The target is a glutaredoxin, a small redox protein of the thioredoxin fold. Its site comprises a strand, the loops at either end and neighbouring helical surfaces, and the binder is a nanobody (VHH) of 124 residues.

Target sequence: MSSKPKVVVWSKTGCHFCGEIKSYLESQNQPYENIQVDGNDALRDVLETKYGIRYVPVVEIGGDNKYEALLNPDLEELGKVLESYNQAV

Starting nanobody: EVQLVESGGGLVKPGGSLRLSCAASGFTLSRANNAWFRQAPGKEREFVSAIGLDGRIRYADSVKGRFTISRDNAKNSLYLQMNSLRAEDTAVYYCAAWERLRRSGGTHRVYGYWGQGTLVTVSS

Computed backbone of the complex, before any changes:
Amino acid sequence: MSSKPKVVVWSKTGCHFCGEIKSYLESQNQPYENIQVDGNDALRDVLETKYGIRYVPVVEIGGDNKYEALLNPDLEELGKVLESYNQAV
Amino acid sequence: EVQLVESGGGLVKPGGSLRLSCAASGFTLSRANNAWFRQAPGKEREFVSAIGLDGRIRYADSVKGRFTISRDNAKNSLYLQMNSLRAEDTAVYYCAAWERLRRSGGTHRVYGYWGQGTLVTVSS
Repeated sequence: MSSKPKVVVWSKTGCHFCGEIKSYLESQNQPYENIQVDGNDALRDVLETKYGIRYVPVVEIGGDNKYEALLNPDLEELGKVLESYNQAV
Repeated sequence: EVQLVESGGGLVKPGGSLRLSCAASGFTLSRANNAWFRQAPGKEREFVSAIGLDGRIRYADSVKGRFTISRDNAKNSLYLQMNSLRAEDTAVYYCAAWERLRRSGGTHRVYGYWGQGTLVTVSS
């Protein structure tokens, strides 16, 4: 029985580190949803509303009612947070 | 122990009004970014309105002039007054908040909280 967290990655075209985050998630067999902010001020406004920033990458991890957002995280920190959610496997 | 509980949803005819409430517990709304989002069946959750930590109020273009966000700090509650409702406003409405935690070491983490949602149906 596997209980993986919901993961959403906020990214843009030309963002090398956004690509590294996605590749890392794929290497861990972690499903994620991608939100591209390219040319979309409304989506960047959502980031500003939530987190007070307009940059990417942002990684949201958790469940429907409670989650963590990592603002421009390094891969080591991302890995540690994901590991805390995947302990049930 | 953190909880956001929405209420006030229901069935209303086009042109009608509803007032949504969101009661927060386990944290202080005025020390967080607060927002309403909505999700129609088969669609992604979309932004409706927000009050930021700086006190700035924002609305999605589709609801400007019809919806009003407010907060009662004494009751630790967030509200959305919805007027001139249209069929396209039909959705589950969610209260949300984002709380930045103080951290040593410089890592920026934010905890996000969502309520369970309250259904608004606008239909003849």

Residues are numbered sequentially along each chain, not by an antibody scheme. All structures and outcomes here are computed, and none has experimental support. Each mutant is made from and compared with the template, the best design so far.

At the start, the nanobody's CDR3 runs along the target strand: binder residues 108, 110 and 112, followed by framework Trp114, pair their backbones with target Leu71, Ala69, Tyr67 and Asn65, respectively. CDR1 and CDR2 meet the helix bearing target Thr49 and Lys50.

The first mutant carries W98R in CDR3. Of the two, template and mutant, the better predicted binder is the template. Trp98 rests against target Lys50 and Tyr51 and hydrogen-bonds to Tyr67, whereas the arginine mutant cannot be placed reliably. Losing the broad ring and bringing a positive charge near a lysine are both plausible costs.

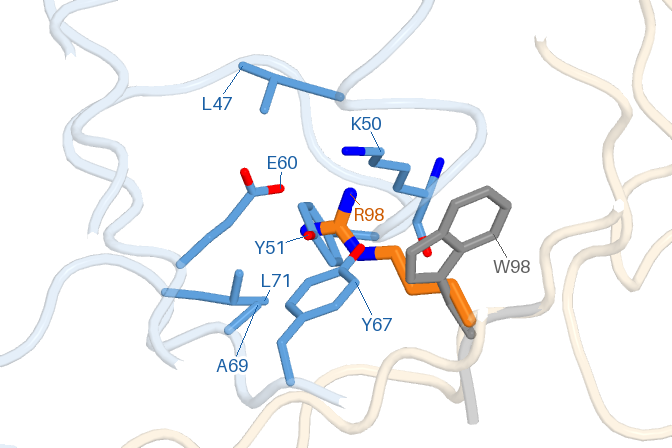
W98R near target Lys50, Tyr51 and Tyr67, with the old side chain gray, the new one orange and target residues blue. Only one of the repeated predictions is pictured each time, with dashes for its possible hydrogen bonds; the text goes by what most predictions agree on, which may be fewer bonds.

The A35N form of the binder is expected to grip the target less tightly. Ala35, in CDR1, only grazes target Thr49, and no dependable pose emerges with asparagine. There may be little room here for a larger, polar group.

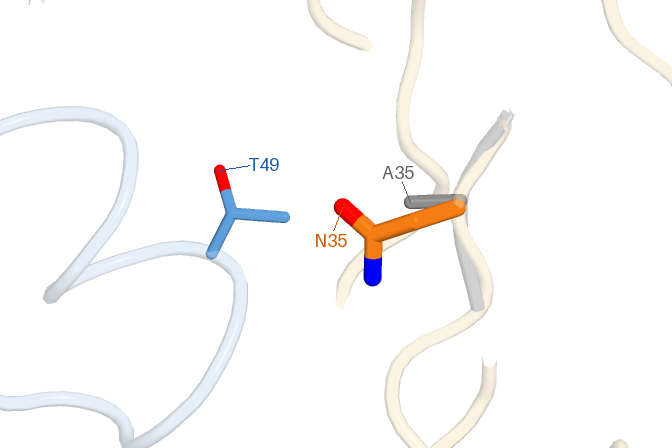
A35N beside target Thr49.

With H108E in CDR3, predicted affinity is higher, and this mutant becomes the template. Both residues lie against target Leu71 and pair with its backbone, so the local contacts do not explain the gain. Elsewhere, binder Phe47 comes to rest on target Thr49.

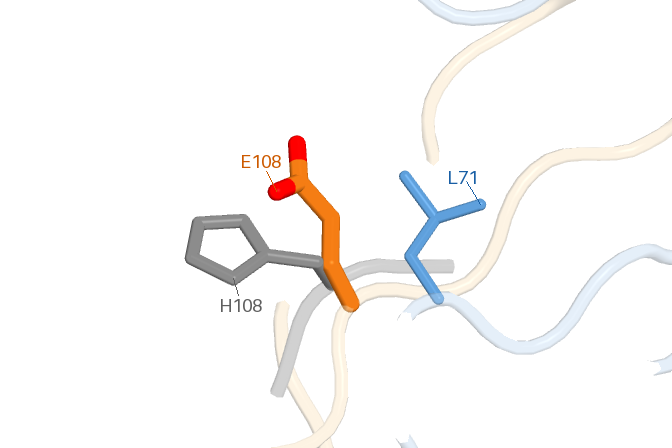
H108E beside target Leu71.

Upon R109Y and Y111R, the complex is predicted to form more readily, and both swaps are kept. Arg109 forms a salt bridge with target Glu68 and touches Leu70; tyrosine retains Leu70, reaches Val81 and Glu77, and hydrogen-bonds to the latter. Arg111 turns a packing contact with target Glu68 into a salt bridge, although it also lies against the like-charged Lys66. The pair may succeed by relocating the salt bridge while extending the packed surface.

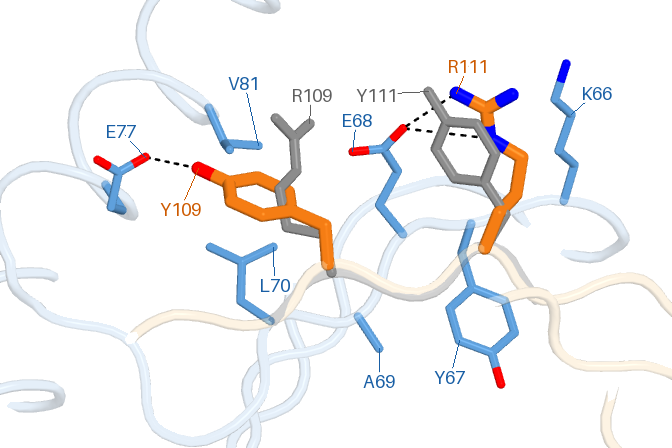
R109Y and Y111R with target Lys66, Glu68, Leu70, Glu77 and Val81.

Between the template and a mutant bearing R100F and R103Y, the better modelled binder is the mutant, which is carried forward. Arg100 hydrogen-bonds to the backbone of target Tyr51, whereas phenylalanine packs against that residue. Position 103 has no lasting contact in either form. Binder Ser104 loses a hydrogen bond to target Glu77, and binder Arg111 leaves target Lys66. Aromatic packing and reduced repulsion could both contribute, but neither swap is tested alone.

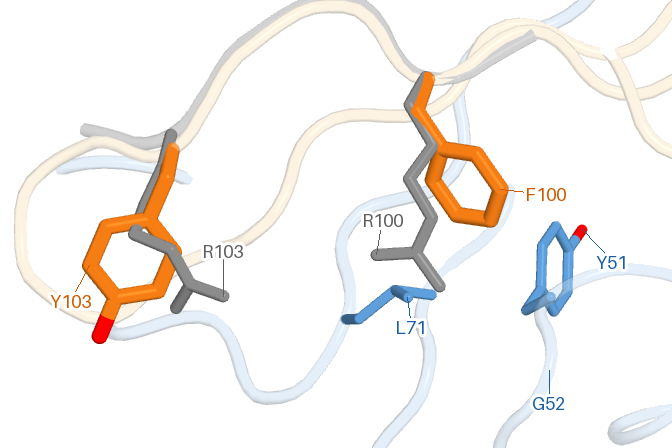
R100F and R103Y with target Tyr51, Gly52 and Leu71.

The form with R58I and R111G is predicted to hold the target far less tightly. Isoleucine cannot supply the hydrogen bond from CDR2 Arg58 to target Thr49, nor glycine the salt bridge to target Glu68. No credible pose remains, and the cost cannot be divided between the swaps.

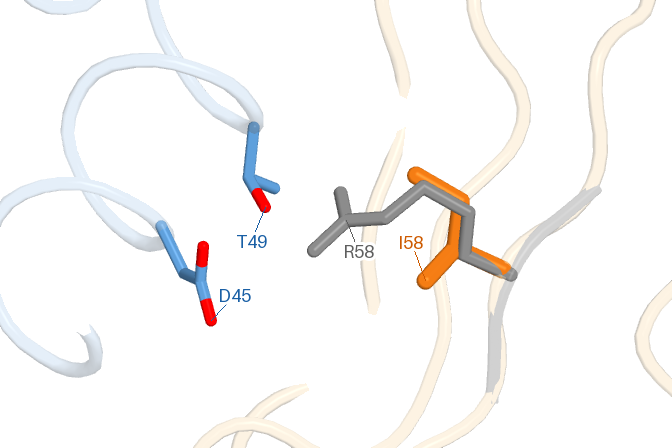
R58I near target Asp45 and Thr49.

For E108L with Y109R, computed affinity is far lower than the template's. Leu108 still touches target Leu71 but loses the backbone pairing, while Arg109 keeps target Leu70 and gives up Glu77 and Val81. Binder Phe37 and Thr107 also lose contacts with target Thr49 and Asp74, respectively, suggesting a wider loosening.

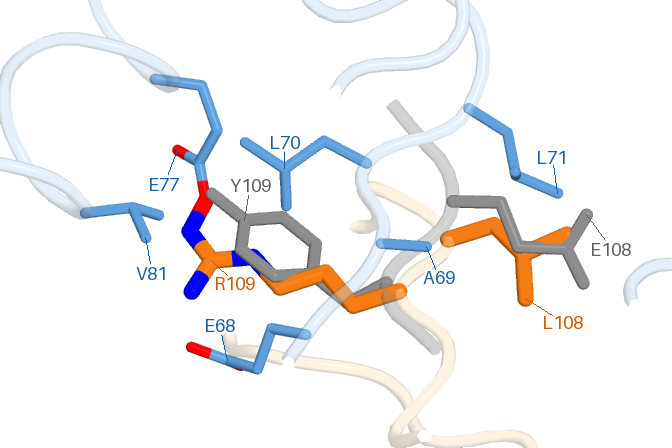
E108L and Y109R with target Leu70, Leu71, Glu77 and Val81.

After G52S in CDR2 and G106F in CDR3, the complex is expected to form more readily, and both swaps enter the template. Binder position 52 makes no stable contact before or after. Gly106 merely brushes target Leu71 and Asn72, whereas Phe106 hydrogen-bonds to Asn72 through its own backbone. Binder Ser104 regains target Glu77, and binder Thr107 bonds to the Asn72 backbone, so the benefit may lie in a better seated loop.

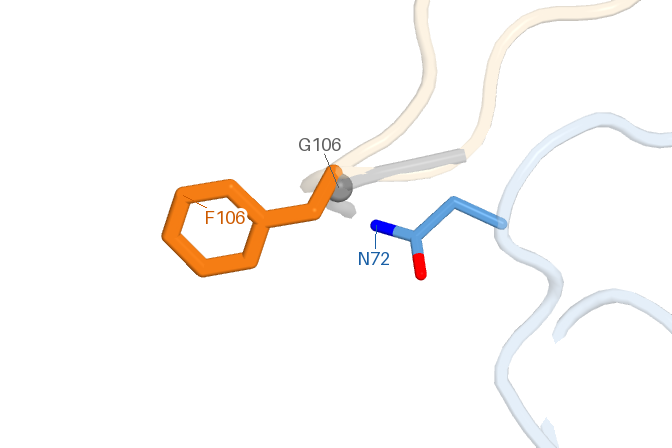
G106F beside target Asn72.

Of the template and its Y113Q mutant, the stronger predicted binder is the mutant, which replaces it. Tyr113 leans on target Lys66, while glutamine only skims Asn65 and Lys66. This reduced contact offers no evident reason for the improvement.

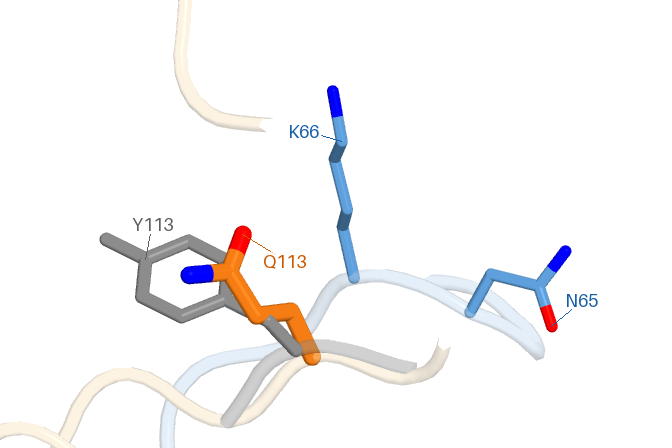
Y113Q near target Asn65 and Lys66.

The form combining R31D and W98R is modelled as gripping far less tightly. Arg31, in CDR1, has no regular target partner, but replacing Trp98 again removes the ring that meets target Lys50, Tyr51 and Tyr67, and the binding mode becomes uncertain. The earlier single swap implicates W98R, without clearing R31D.

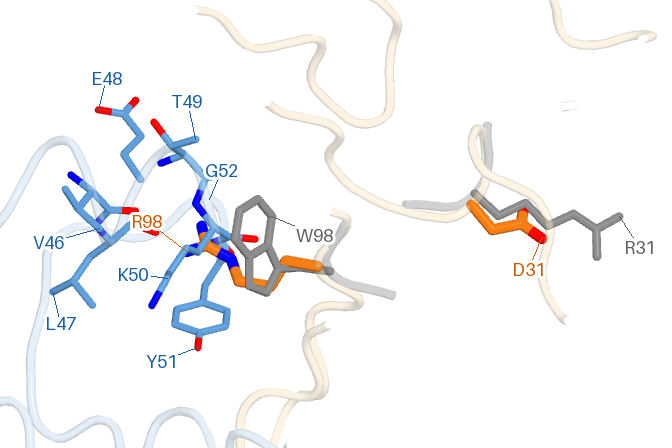
R31D and W98R with target Thr49, Lys50 and Tyr51.

With S104Q and G112L, expected affinity is far lower. In the template, Ser104 hydrogen-bonds to target Glu77 and Gly112 pairs with the backbone of target Tyr67; the mutant has no trustworthy pose. A side chain at 112 may crowd the paired strands, though the swap at 104 could also matter.

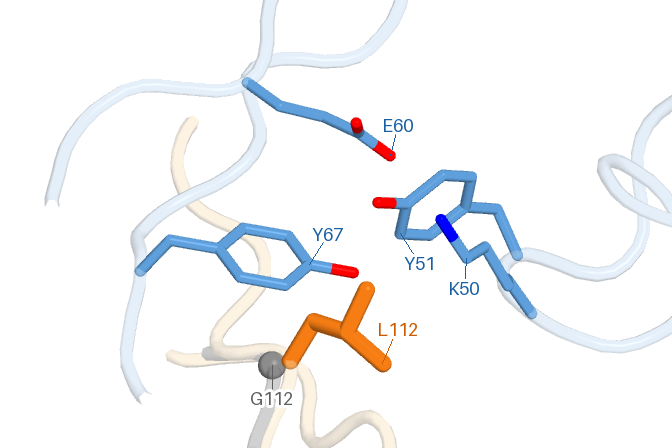
G112L among target Lys50, Tyr51, Glu60 and Tyr67.

Upon R58K, the complex is predicted to form about as readily, and the template stands. The hydrogen bond to target Thr49 gives way to a salt bridge with Glu48, and binder Asn33 loses its packing against target Lys50. One polar link to this helix apparently substitutes for another.

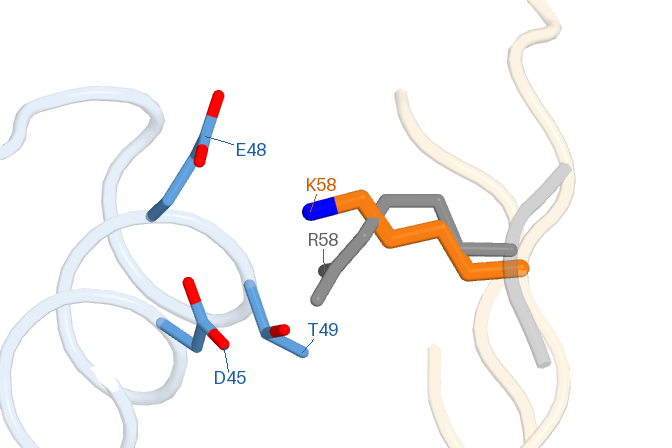
R58K near target Asp45, Glu48 and Thr49.

When W98R is made alone in the current template, the better predicted binder is the template, by a wide margin. Tryptophan's contacts with target Lys50, Tyr51 and Tyr67 are again replaced by an unresolved interface. The gains accumulated elsewhere do not appear to compensate for this ring.

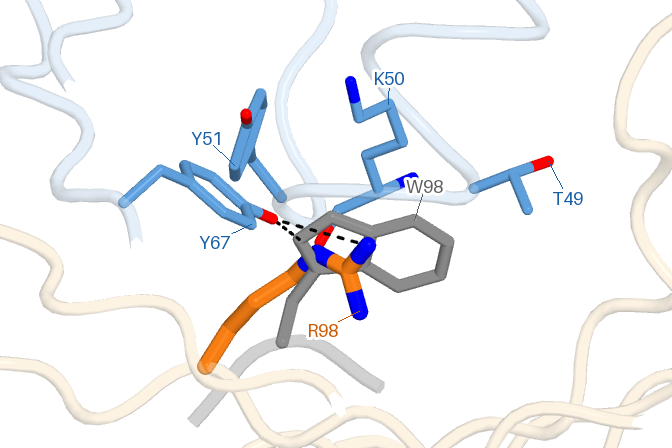
W98R with target Thr49, Lys50, Tyr51 and Tyr67.

The E108R form is expected to grip about as tightly as the template, which keeps Glu108. Arginine preserves both the packing and the backbone pairing with target Leu71. Since opposite charges fare alike, the earlier gain from glutamate is unlikely to depend on its negative charge.

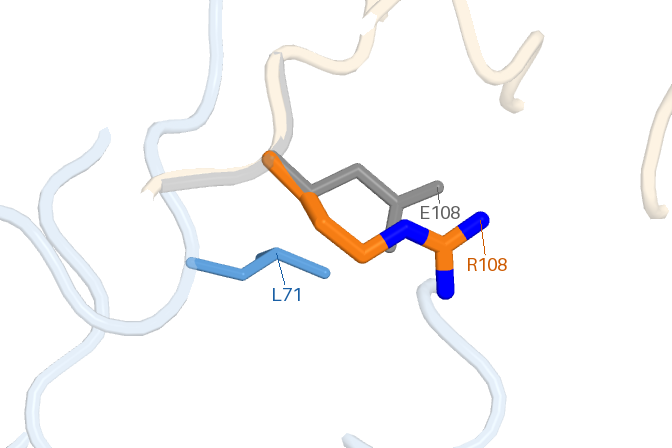
E108R beside target Leu71.

The computed affinity of the V110M mutant is about the same, and valine is retained. Both side chains sit against target Tyr51 and Leu71, with the backbone bonded to Ala69. This hydrophobic patch seems to accept the longer residue, although binder Phe100 loses target Tyr51 and binder Thr107 its bond to target Asn72.

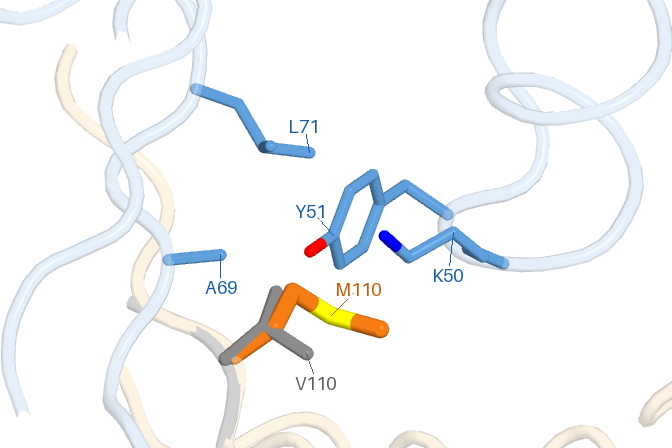
V110M with target Tyr51, Ala69 and Leu71.

Following F100M, the modelled complex forms about as readily, leaving the template unchanged. Methionine lacks the ring's sustained contact with target Tyr51, while binder Gln113 settles against target Lys66. Aromatic packing at 100 thus looks dispensable, which weakens it as an explanation for the earlier gain.

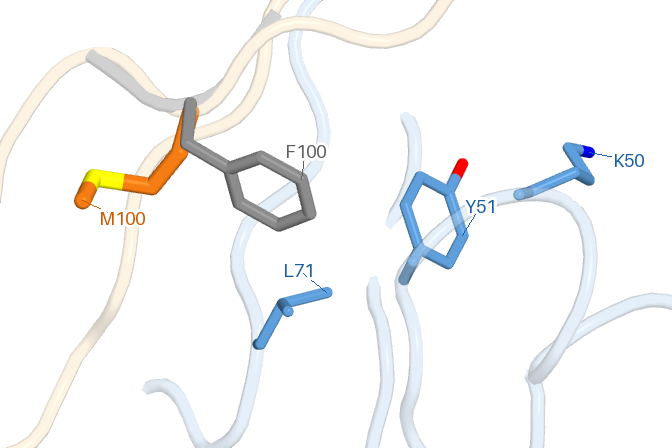
F100M near target Lys50, Tyr51 and Leu71.

Between the template and a mutant with Y109N and G112V, the template is by far the better predicted binder. Tyr109 spans target Glu68, Leu70, Glu77 and Val81, and Gly112 pairs with target Tyr67, but the mutant cannot be positioned with confidence. Asparagine may be too short for the first role, or branched valine too bulky for the second.

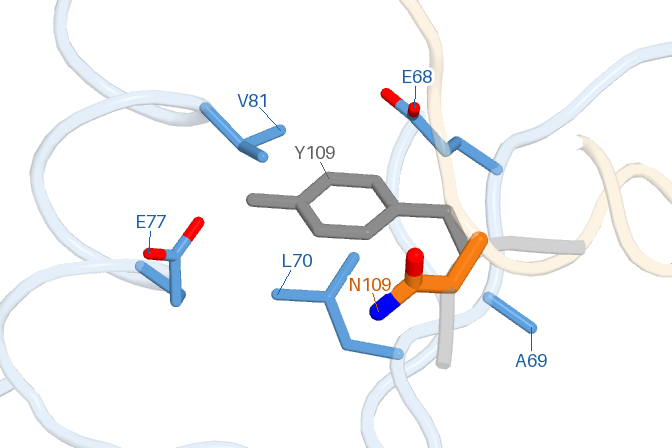
Y109N with target Glu68, Leu70, Glu77 and Val81.

The form carrying R102G and E108L is predicted to grip far less tightly. Glycine loses Arg102's faint contact with target Glu68. Leu108 still touches target Leu71, but its backbone now pairs with Ala69 as the nanobody shifts. Binder Phe37 moves from target Thr49 to Val46, and binder Val2 and Asn33 lose contacts with target Lys66 and Lys50. The altered strand register is a plausible cause, though neither swap is isolated.

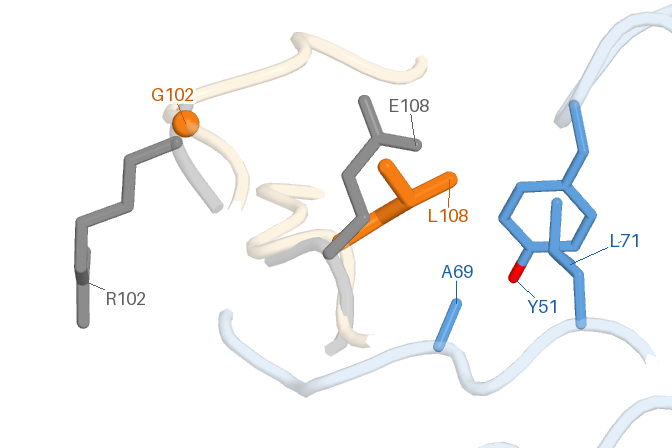
R102G and E108L with target Tyr51, Ala69 and Leu71.

The best design overall is the template reached with Y113Q, which also carries G52S, R100F, R103Y, G106F, H108E, R109Y and Y111R. It is predicted to bind far better than the start, with a confidently modelled interface.

Its sequence is: EVQLVESGGGLVKPGGSLRLSCAASGFTLSRANNAWFRQAPGKEREFVSAISLDGRIRYADSVKGRFTISRDNAKNSLYLQMNSLRAEDTAVYYCAAWEFLRYSGFTEYVRGQWGQGTLVTVSS

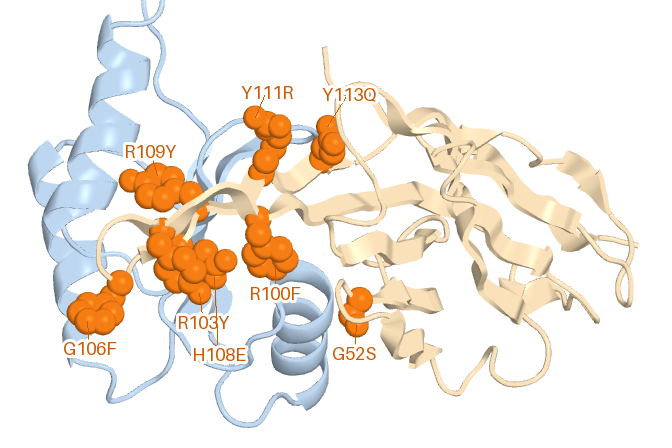
The whole final complex, with the target pale blue, the binder pale orange and side chains that differ from the start as orange spheres.

For this glutaredoxin, the predictions favor a binder that pairs its backbone with the target from Asn65 to Leu71, through positions 108, 110, 112 and 114. Around that pairing, they favor tryptophan at 98 against target Lys50, Tyr51 and Tyr67, and a hydrophobic valine or methionine at 110 against target Tyr51 and Leu71. Position 108 takes a long charged residue of either sign, and 58 takes arginine or lysine facing the helix. Alanine is preferred to asparagine at 35 and glutamine to tyrosine at 113, while 100 accepts phenylalanine or methionine. Paired swaps also support tyrosine at 109, reaching target Glu77 and Val81, and arginine at 111, although the latter's salt bridge is not among the final contacts. The clearest thing to avoid is arginine at 98; leucine at 108 and bulky replacements for Gly112 are also disfavored, though each is seen only alongside another swap.